# A nanobody against a bacterial DUF503 protein

A phenylalanine projects from the β-sheet of this target, a bacterial DUF503-containing protein, and the starting nanobody reached it from both CDR1 and CDR3. Nothing here was measured in a laboratory: every structure and every effect came from computation.

Target sequence: MGMVIGFGTISLRLPENNTLKGKRKIIKSILGKMKNTFNVSAAEVDYNDVHRKAEIGFSMVGNETGHINSKMDKLINMVDDSGIAELIDTQIEIMHC

Starting nanobody: QVQLVETGGGSVQAGDSLTLSCAASERLDSFNILGWYRQVPGKEREPVAALLVADDSANYADSVEGRFTISRDNAKNTMYLRMSSLKPEDTAVYYCAAIRFSRGKPALAYWGQGTQVTVSS

Structure prediction before any mutation:
Amino acid sequence: MGMVIGFGTISLRLPENNTLKGKRKIIKSILGKMKNTFNVSAAEVDYNDVHRKAEIGFSMVGNETGHINSKMDKLINMVDDSGIAELIDTQIEIMHC
Amino acid sequence: QVQLVETGGGSVQAGDSLTLSCAASERLDSFNILGWYRQVPGKEREPVAALLVADDSANYADSVEGRFTISRDNAKNTMYLRMSSLKPEDTAVYYCAAIRFSRGKPALAYWGQGTQVTVSS
Repeated sequence: MGMVIGFGTISLRLPENNTLKGKRKIIKSILGKMKNTFNVSAAEVDYNDVHRKAEIGFSMVGNETGHINSKMDKLINMVDDSGIAELIDTQIEIMHC
Repeated sequence: QVQLVETGGGSVQAGDSLTLSCAASERLDSFNILGWYRQVPGKEREPVAALLVADDSANYADSVEGRFTISRDNAKNTMYLRMSSLKPEDTAVYYCAAIRFSRGKPALAYWGQGTQVTVSS
């Protein structure tokens, strides 16, 4: 199996957050951890004006056969384990050529 | 119907630079991921670069990191791959691609027709 793009979305709930300023702070922290730990592109892609929800899109290019799923699983576990936000759903895909 | 058309391929020598363009029939910001792939005959198509549309951040294959740059110009509905310090192993057909997320369904991927890049030693 050759190189692939791994990508997906992570849907989050922020049940105790009451402001967009508070949401931006939380999401910035999560995005920073994703980017610093996994060297991925990540950004909020939906619910930008909704203070209790966020959808984060991400992508990574893999030069290593077969390891992209493990990196994506670890990334999702880090977000889930952070305790900063409630993980609602994930949609993960690998694009093979 | 989404159409992507690559241009800018050609023959160059090792160490040269080349910029590929990919014109889209739809607004680029209607997609979630833009990318460039390449294929050497007899091998699987491999990703070279991906751009997350939401923040224009890019990710690259290790073999091209530091040499290639993906970018876009929304006004022209065009994405680019600027390739510098080209090596013979960069010889391939290059394809642009666009990916649109679908909640609860597989993402939709759209491909260009490809443009040949040949790098002579």

Numbering runs sequentially along each chain and follows no antibody scheme. Besides that phenylalanine, Phe7, the target offered hydrophobic side chains at Ile5 and Met95, and charges at Lys35 and Glu55. Each design was built on, and compared with, the reference: the best design up to that point, initially the starting nanobody. All mutations were in the nanobody.

## A54M

Ala54, in CDR2, only grazed the target's Ala43, Glu44 and Val45. Replacing it with methionine was predicted to be harmful. No reliable binding pose emerged, perhaps because a long side chain had no room so close to the strand.

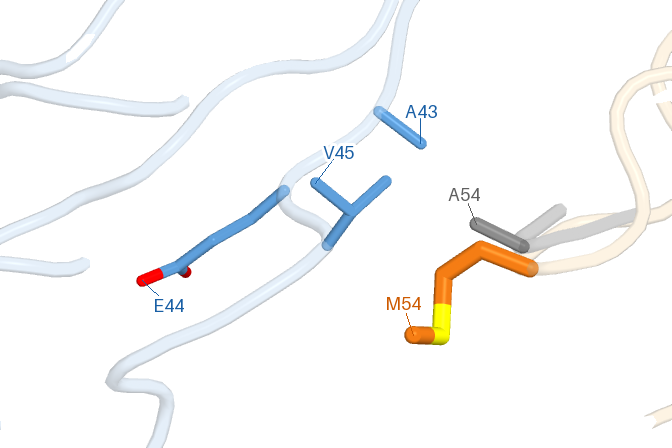
A54M near Ala43, Glu44 and Val45, with the old side chain in gray, the new one in orange and target residues in blue. In every panel, a dashed line is a polar contact in that particular model; only those that persist from model to model count as bonds in the text.

## L52I/F101T

Leu52 of CDR2 lay against the target's Ser41, Ala42, Ala43 and Gly57, while Phe101 of CDR3 rested on its Phe7 and Thr9. Together, the mutations were expected to hurt, and the complex could not be modelled with confidence. Either reshaping the leucine or removing the aromatic ring could have been responsible.

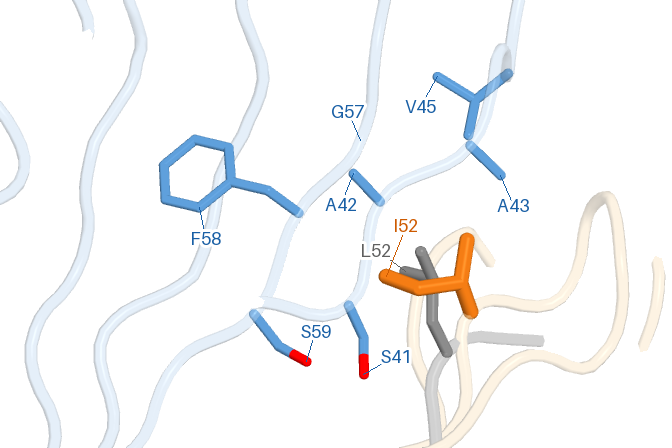
L52I beside target Ser41, Ala42, Ala43 and Gly57.

## L52V

This design changed only Leu52, which covered the small residues around the target's Ala43 and Gly57. Valine was predicted to be harmful and left the pose uncertain. Small target side chains leave a shallow hollow, and the shorter, β-branched valine probably could not fill it as leucine had.

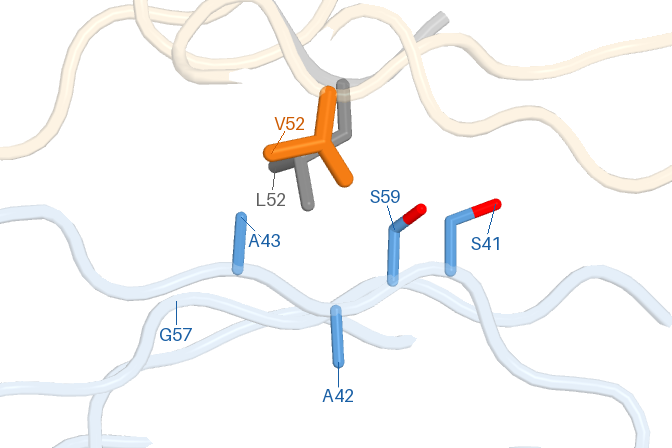
L52V opposite target Ser41, Ala43 and Gly57.

## R103G/P106G

In CDR3, Arg103 formed a salt bridge with the target's Glu55, and Pro106 brushed its Gln91 and Glu93. The double glycine design was expected to hurt binding. It had no dependable pose, and the lost charge could not be separated from the likely loosening of the loop.

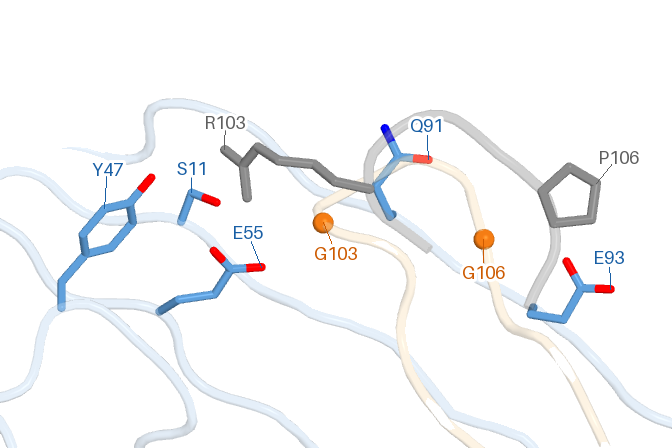
R103G/P106G with target Glu55, Gln91 and Glu93.

## A97T

Ala97, at the base of CDR3, had no consistent contact with the target. Threonine was predicted to be very helpful, and this design became the reference. Thr97 now touched the target's Met95, already flanked by the nanobody's Tyr37, Ile99 and Trp111. The modest extra bulk plausibly closed a gap around the methionine.

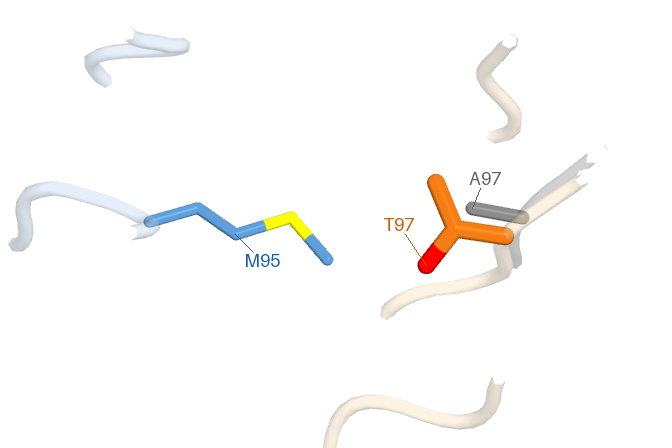
A97T next to target Met95.

## I33F

Ile33 of CDR1 sat against the target's Phe7 and Ser59. Phenylalanine in its place was expected to hurt badly. The prediction no longer settled on a pose, which suggested that the space beside Phe7 was too tight for another ring.

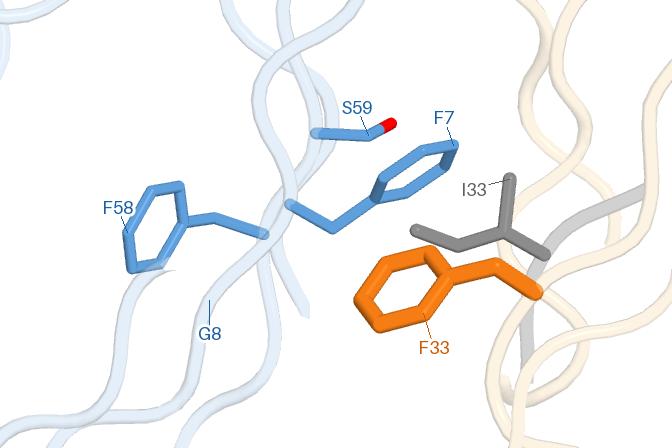
I33F beside target Phe7 and Ser59.

## R103M

In the current reference, Arg103 paired with the target's Glu55 and hydrogen-bonded to its Ser11. The change to methionine was predicted to be very harmful, with no trustworthy pose. Methionine is long and flexible like arginine but uncharged, so the loss pointed to the guanidinium group as the useful part.

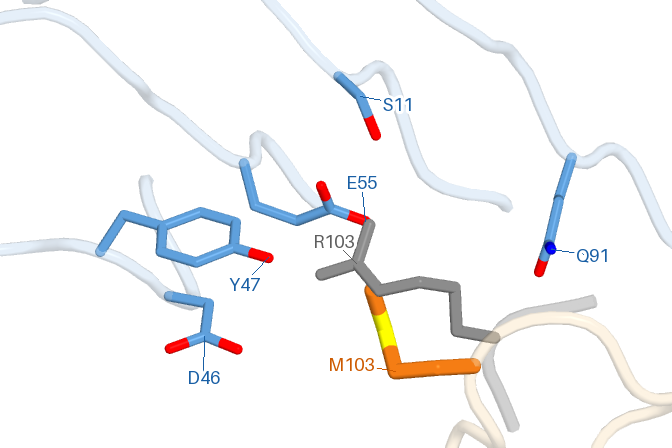
R103M near target Ser11, Asp46 and Glu55.

## L52G/F101L

Leu52 still covered the hollow around the target's Ala43 and Gly57, and Phe101 its Phe7 and Thr9. Shrinking both was expected to hurt greatly, and the nanobody could not be placed reliably. Lost packing was the likely cause, though neither mutation could be blamed alone.

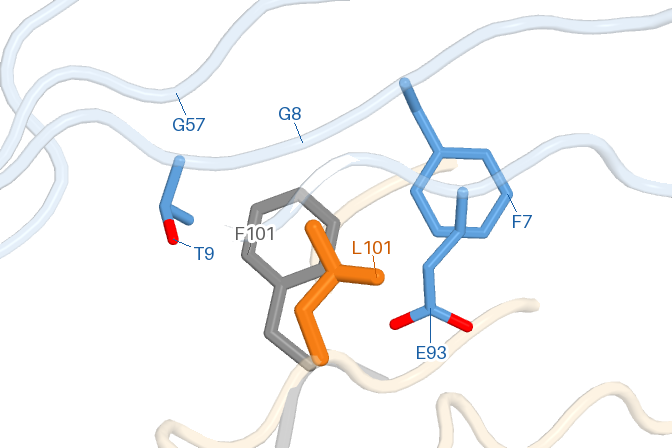
F101L near target Phe7, Gly8 and Thr9, with the variant overlaid on the earlier design's pose.

## A54L

Ala54, lightly touching the target's Ala43, Glu44 and Val45, was this time changed to leucine. The mutation was predicted to be very harmful and, like methionine, gave no credible pose. A light contact evidently did not mean there was space to fill.

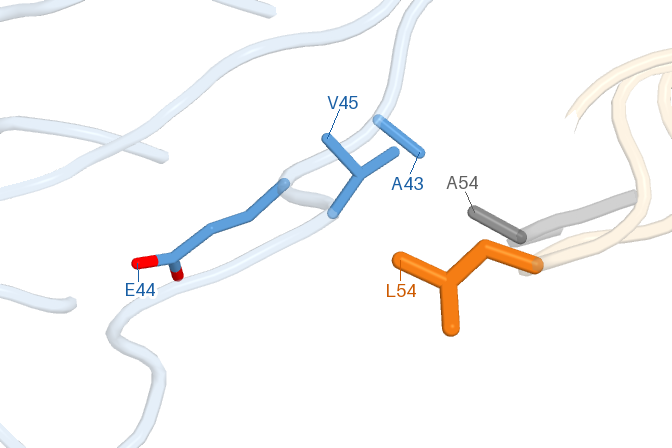
A54L alongside target Ala43, Glu44 and Val45.

## A107I

Ala107 of CDR3 leaned on the target's Phe7 and made a backbone hydrogen bond to its Glu93. Isoleucine here was expected to hurt severely. The pose became uncertain, possibly because a bulky side chain held the loop too far from the sheet.

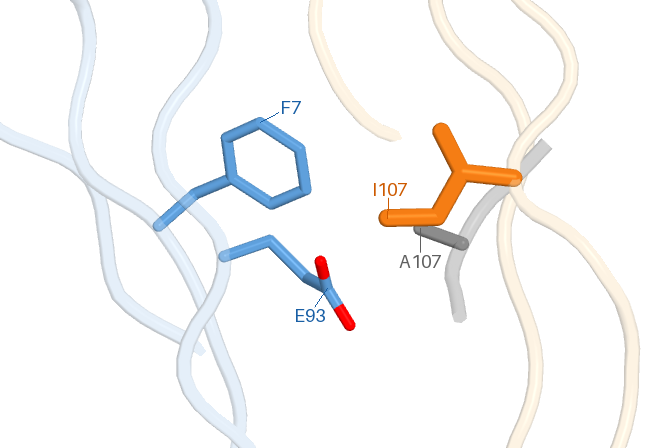
A107I with target Phe7 and Glu93.

## A58T

Ala58 of CDR2 made only glancing contact with the target's Ser41. Threonine was predicted to be harmful. Its backbone did hydrogen-bond to Ser41, but the nanobody's Ala50 lost the target's Ile5, and Arg103 lost the target's Ser11. A small shift of the whole nanobody may have outweighed the local gain.

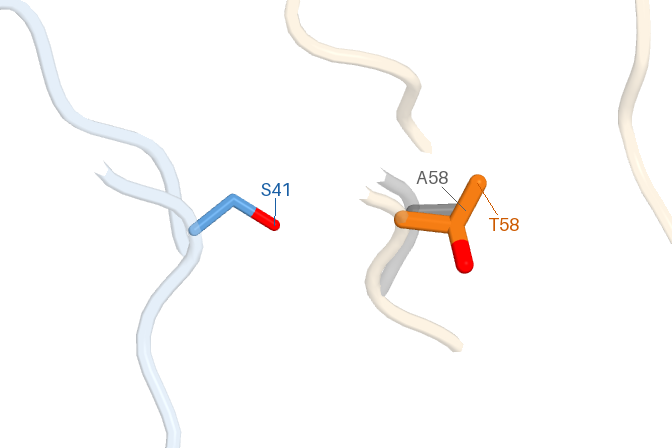
A58T beside target Ser41.

## A50L

Ala50, at the start of CDR2, rested on the target's Ile5. Enlarging it to leucine was expected to hurt. Leu50 reached the target's Val61 as well as Ile5, but Tyr37 lost its hydrogen bond to the backbone of target Met95, Thr97 lost that same methionine, and Arg103 lost target Ser11. The leucine may have acted as a wedge.

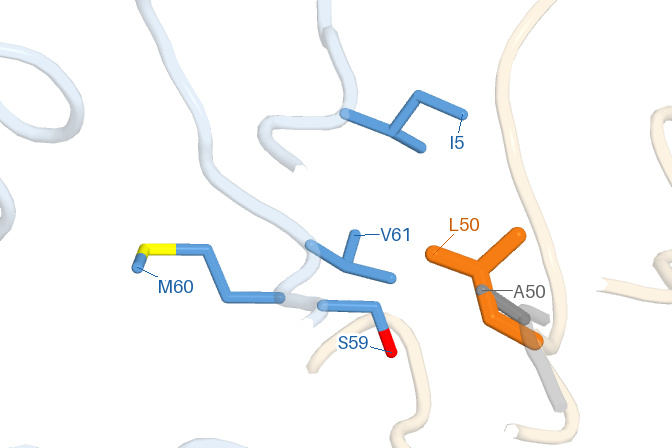
A50L facing target Ile5 and Val61.

## I33V/N59T

Ile33 touched the target's Phe7 and Ser59, while Asn59 of CDR2 hydrogen-bonded to its Ser41 and lay on its Met60 and Val61. This pair was predicted to be helpful and was carried forward into the reference.

Val33 kept only the serine contact. Thr59 nestled against the target's Asn39, Val40 and Met60 and hydrogen-bonded to the backbone of its Val61. The nanobody's Ser57 gained a backbone hydrogen bond to target Ser41, though Arg103 lost target Ser11. CDR2 may have seated more snugly, but neither mutation was tested alone.

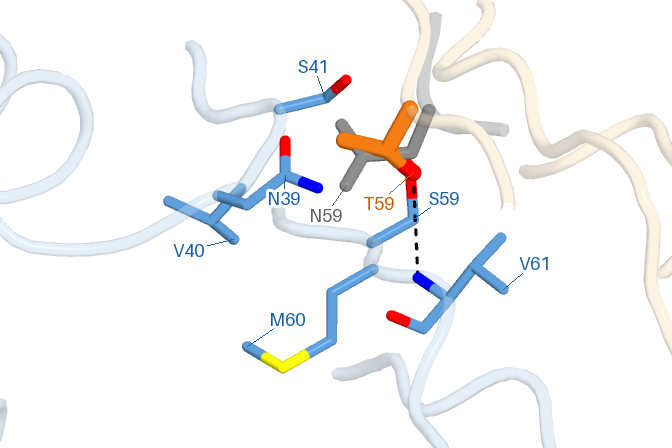
N59T among target Asn39, Val40, Ser41, Met60 and Val61.

## A107S

Ala107 again offered a methyl group to the target's Phe7 and a backbone hydrogen bond to its Glu93. Serine was expected to help, and this design became the reference. Ser107 kept both interactions and added a side-chain hydrogen bond to Glu93. The hydroxyl apparently supplied a polar partner while remaining small enough to fit.

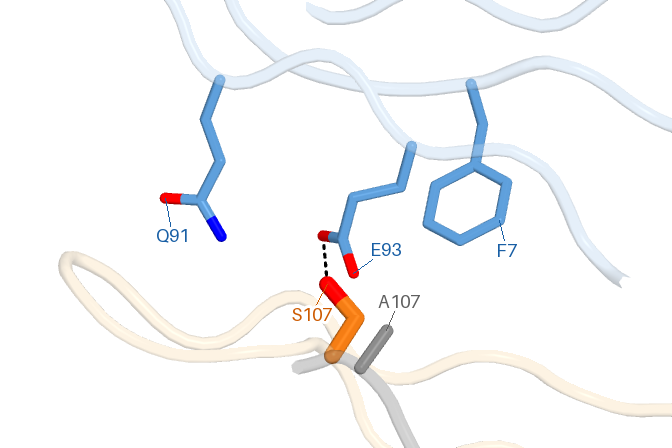
A107S near target Phe7, Gln91 and Glu93.

## P106G

Pro106, which just skimmed the target's Glu93, was now mutated by itself. Glycine was predicted to be very harmful and yielded no convincing pose. So slight a contact could not explain this. More likely, proline's rigidity held CDR3 in shape for its backbone hydrogen bonds to the target's Gln91 and Glu93.

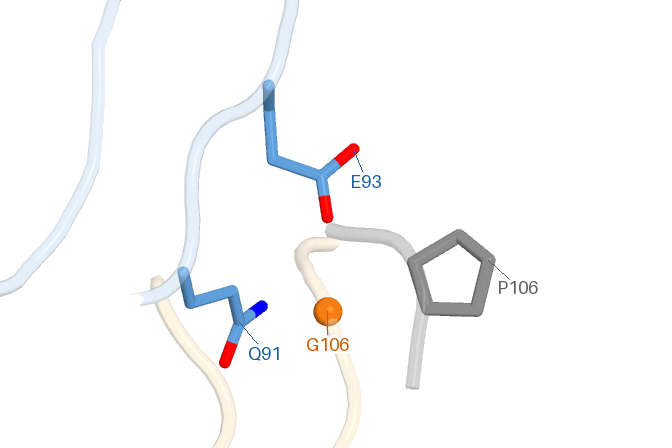
P106G close to target Gln91 and Glu93.

## T97F/R103Y

Thr97 touched the target's Met95, and Arg103 by now formed salt bridges with its Asp46 and Glu55. Introducing the two aromatic residues was expected to hurt. Phe97 reached target Ile5 as well as Met95, while Tyr103 lay against target Thr9 and Glu55 without the salt bridges. The nanobody's Ala61 picked up target Met3, but Tyr37 lost a hydrogen bond to the Ile5 backbone. Losing the charge fitted the R103M result, although crowding at position 97 could also have contributed.

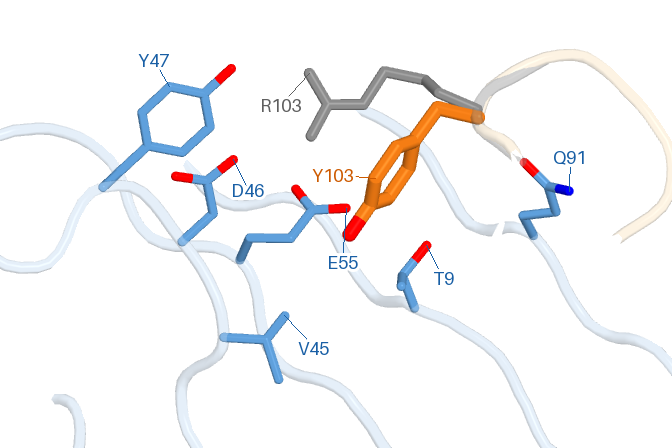
R103Y near target Thr9, Asp46 and Glu55.

## S107I

Ser107 touched the target's Phe7 and bonded to its Glu93 through both backbone and side chain. Isoleucine was predicted to be very harmful. It pressed against both residues but formed neither hydrogen bond.

Elsewhere, the nanobody's Val33, Ala61 and Ala109 gained packing on the target's Phe7, Met3 and Met95, respectively. However, Tyr37 lost its bond to the target's Ile5 backbone, Ser102 its bond to Gln91, and Arg103 its salt bridge to Asp46. The added bulk seemed to displace CDR3.

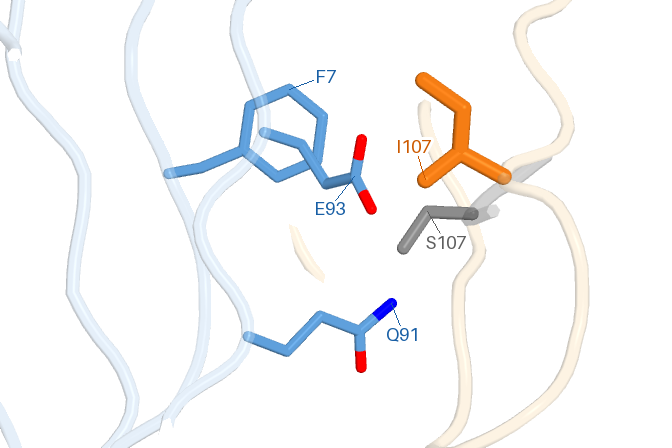
S107I with target Phe7, Gln91 and Glu93.

## S107M

Ser107, with the same hold on the target's Phe7 and Glu93, was changed to methionine. This mutation was expected to hurt considerably. Met107 kept only the Phe7 contact. Val33 and Ala109 again gained packing, while the Tyr37 bond to target Ile5 and the Arg103 salt bridge to target Asp46 again disappeared. Since an unbranched side chain also fared poorly, size was probably the difficulty.

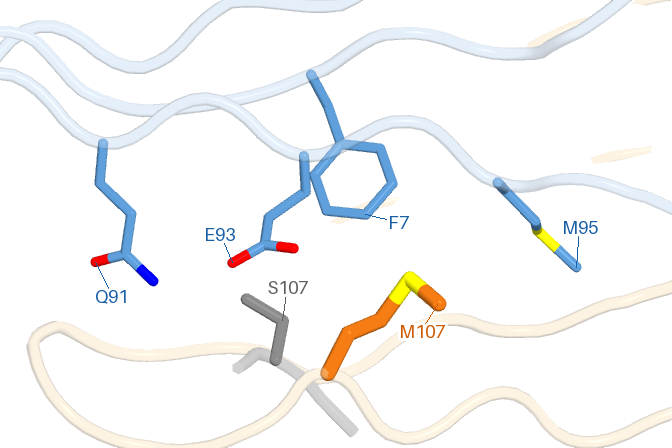
S107M near target Phe7, Glu93 and Met95.

## What this target wants from a binder

The best design carried I33V/N59T/A97T/A107S. It was predicted to bind far better than the starting nanobody, with a confidently modelled interface.

Final nanobody: QVQLVETGGGSVQAGDSLTLSCAASERLDSFNVLGWYRQVPGKEREPVAALLVADDSATYADSVEGRFTISRDNAKNTMYLRMSSLKPEDTAVYYCTAIRFSRGKPSLAYWGQGTQVTVSS

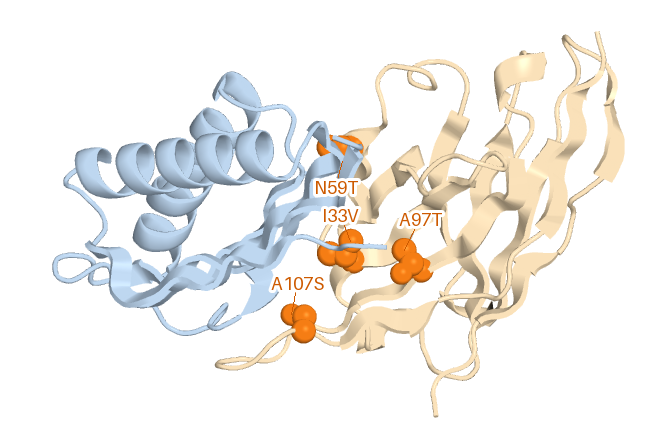
The final complex, with the target in pale blue, the nanobody in pale orange and side chains that differ from the start as orange spheres.

The predictions favored close but uncrowded packing on the sheet. The target's Met95 was best surrounded by Tyr37, Ile99, Trp111 and a modest threonine at 97, while framework Pro47 covered the target's Met3, Ile5 and Val61. Target Phe7 was met by Ile99 and Phe101, though the need for that ring was never tested alone. Leucine at 52 suited the hollow near target Ala43 and Gly57, and valine at 33 with threonine at 59 was favored as a pair.

Among polar contacts, the predictions favored arginine at 103 for the target's Asp46 and Glu55, and a small hydrogen-bonding serine at 107 for its Glu93. Proline at 106 probably supported the CDR3 backbone along target Gln91 and Glu93. The nanobody's Asp55, never mutated, paired with target Lys35.

They disfavored bulk at nanobody positions 33, 50, 54 and 107, threonine at 58, a shorter side chain at 52, an uncharged one at 103 and glycine at 106. Extra hydrophobic contact was not expected to pay when it cost hydrogen bonds or salt bridges.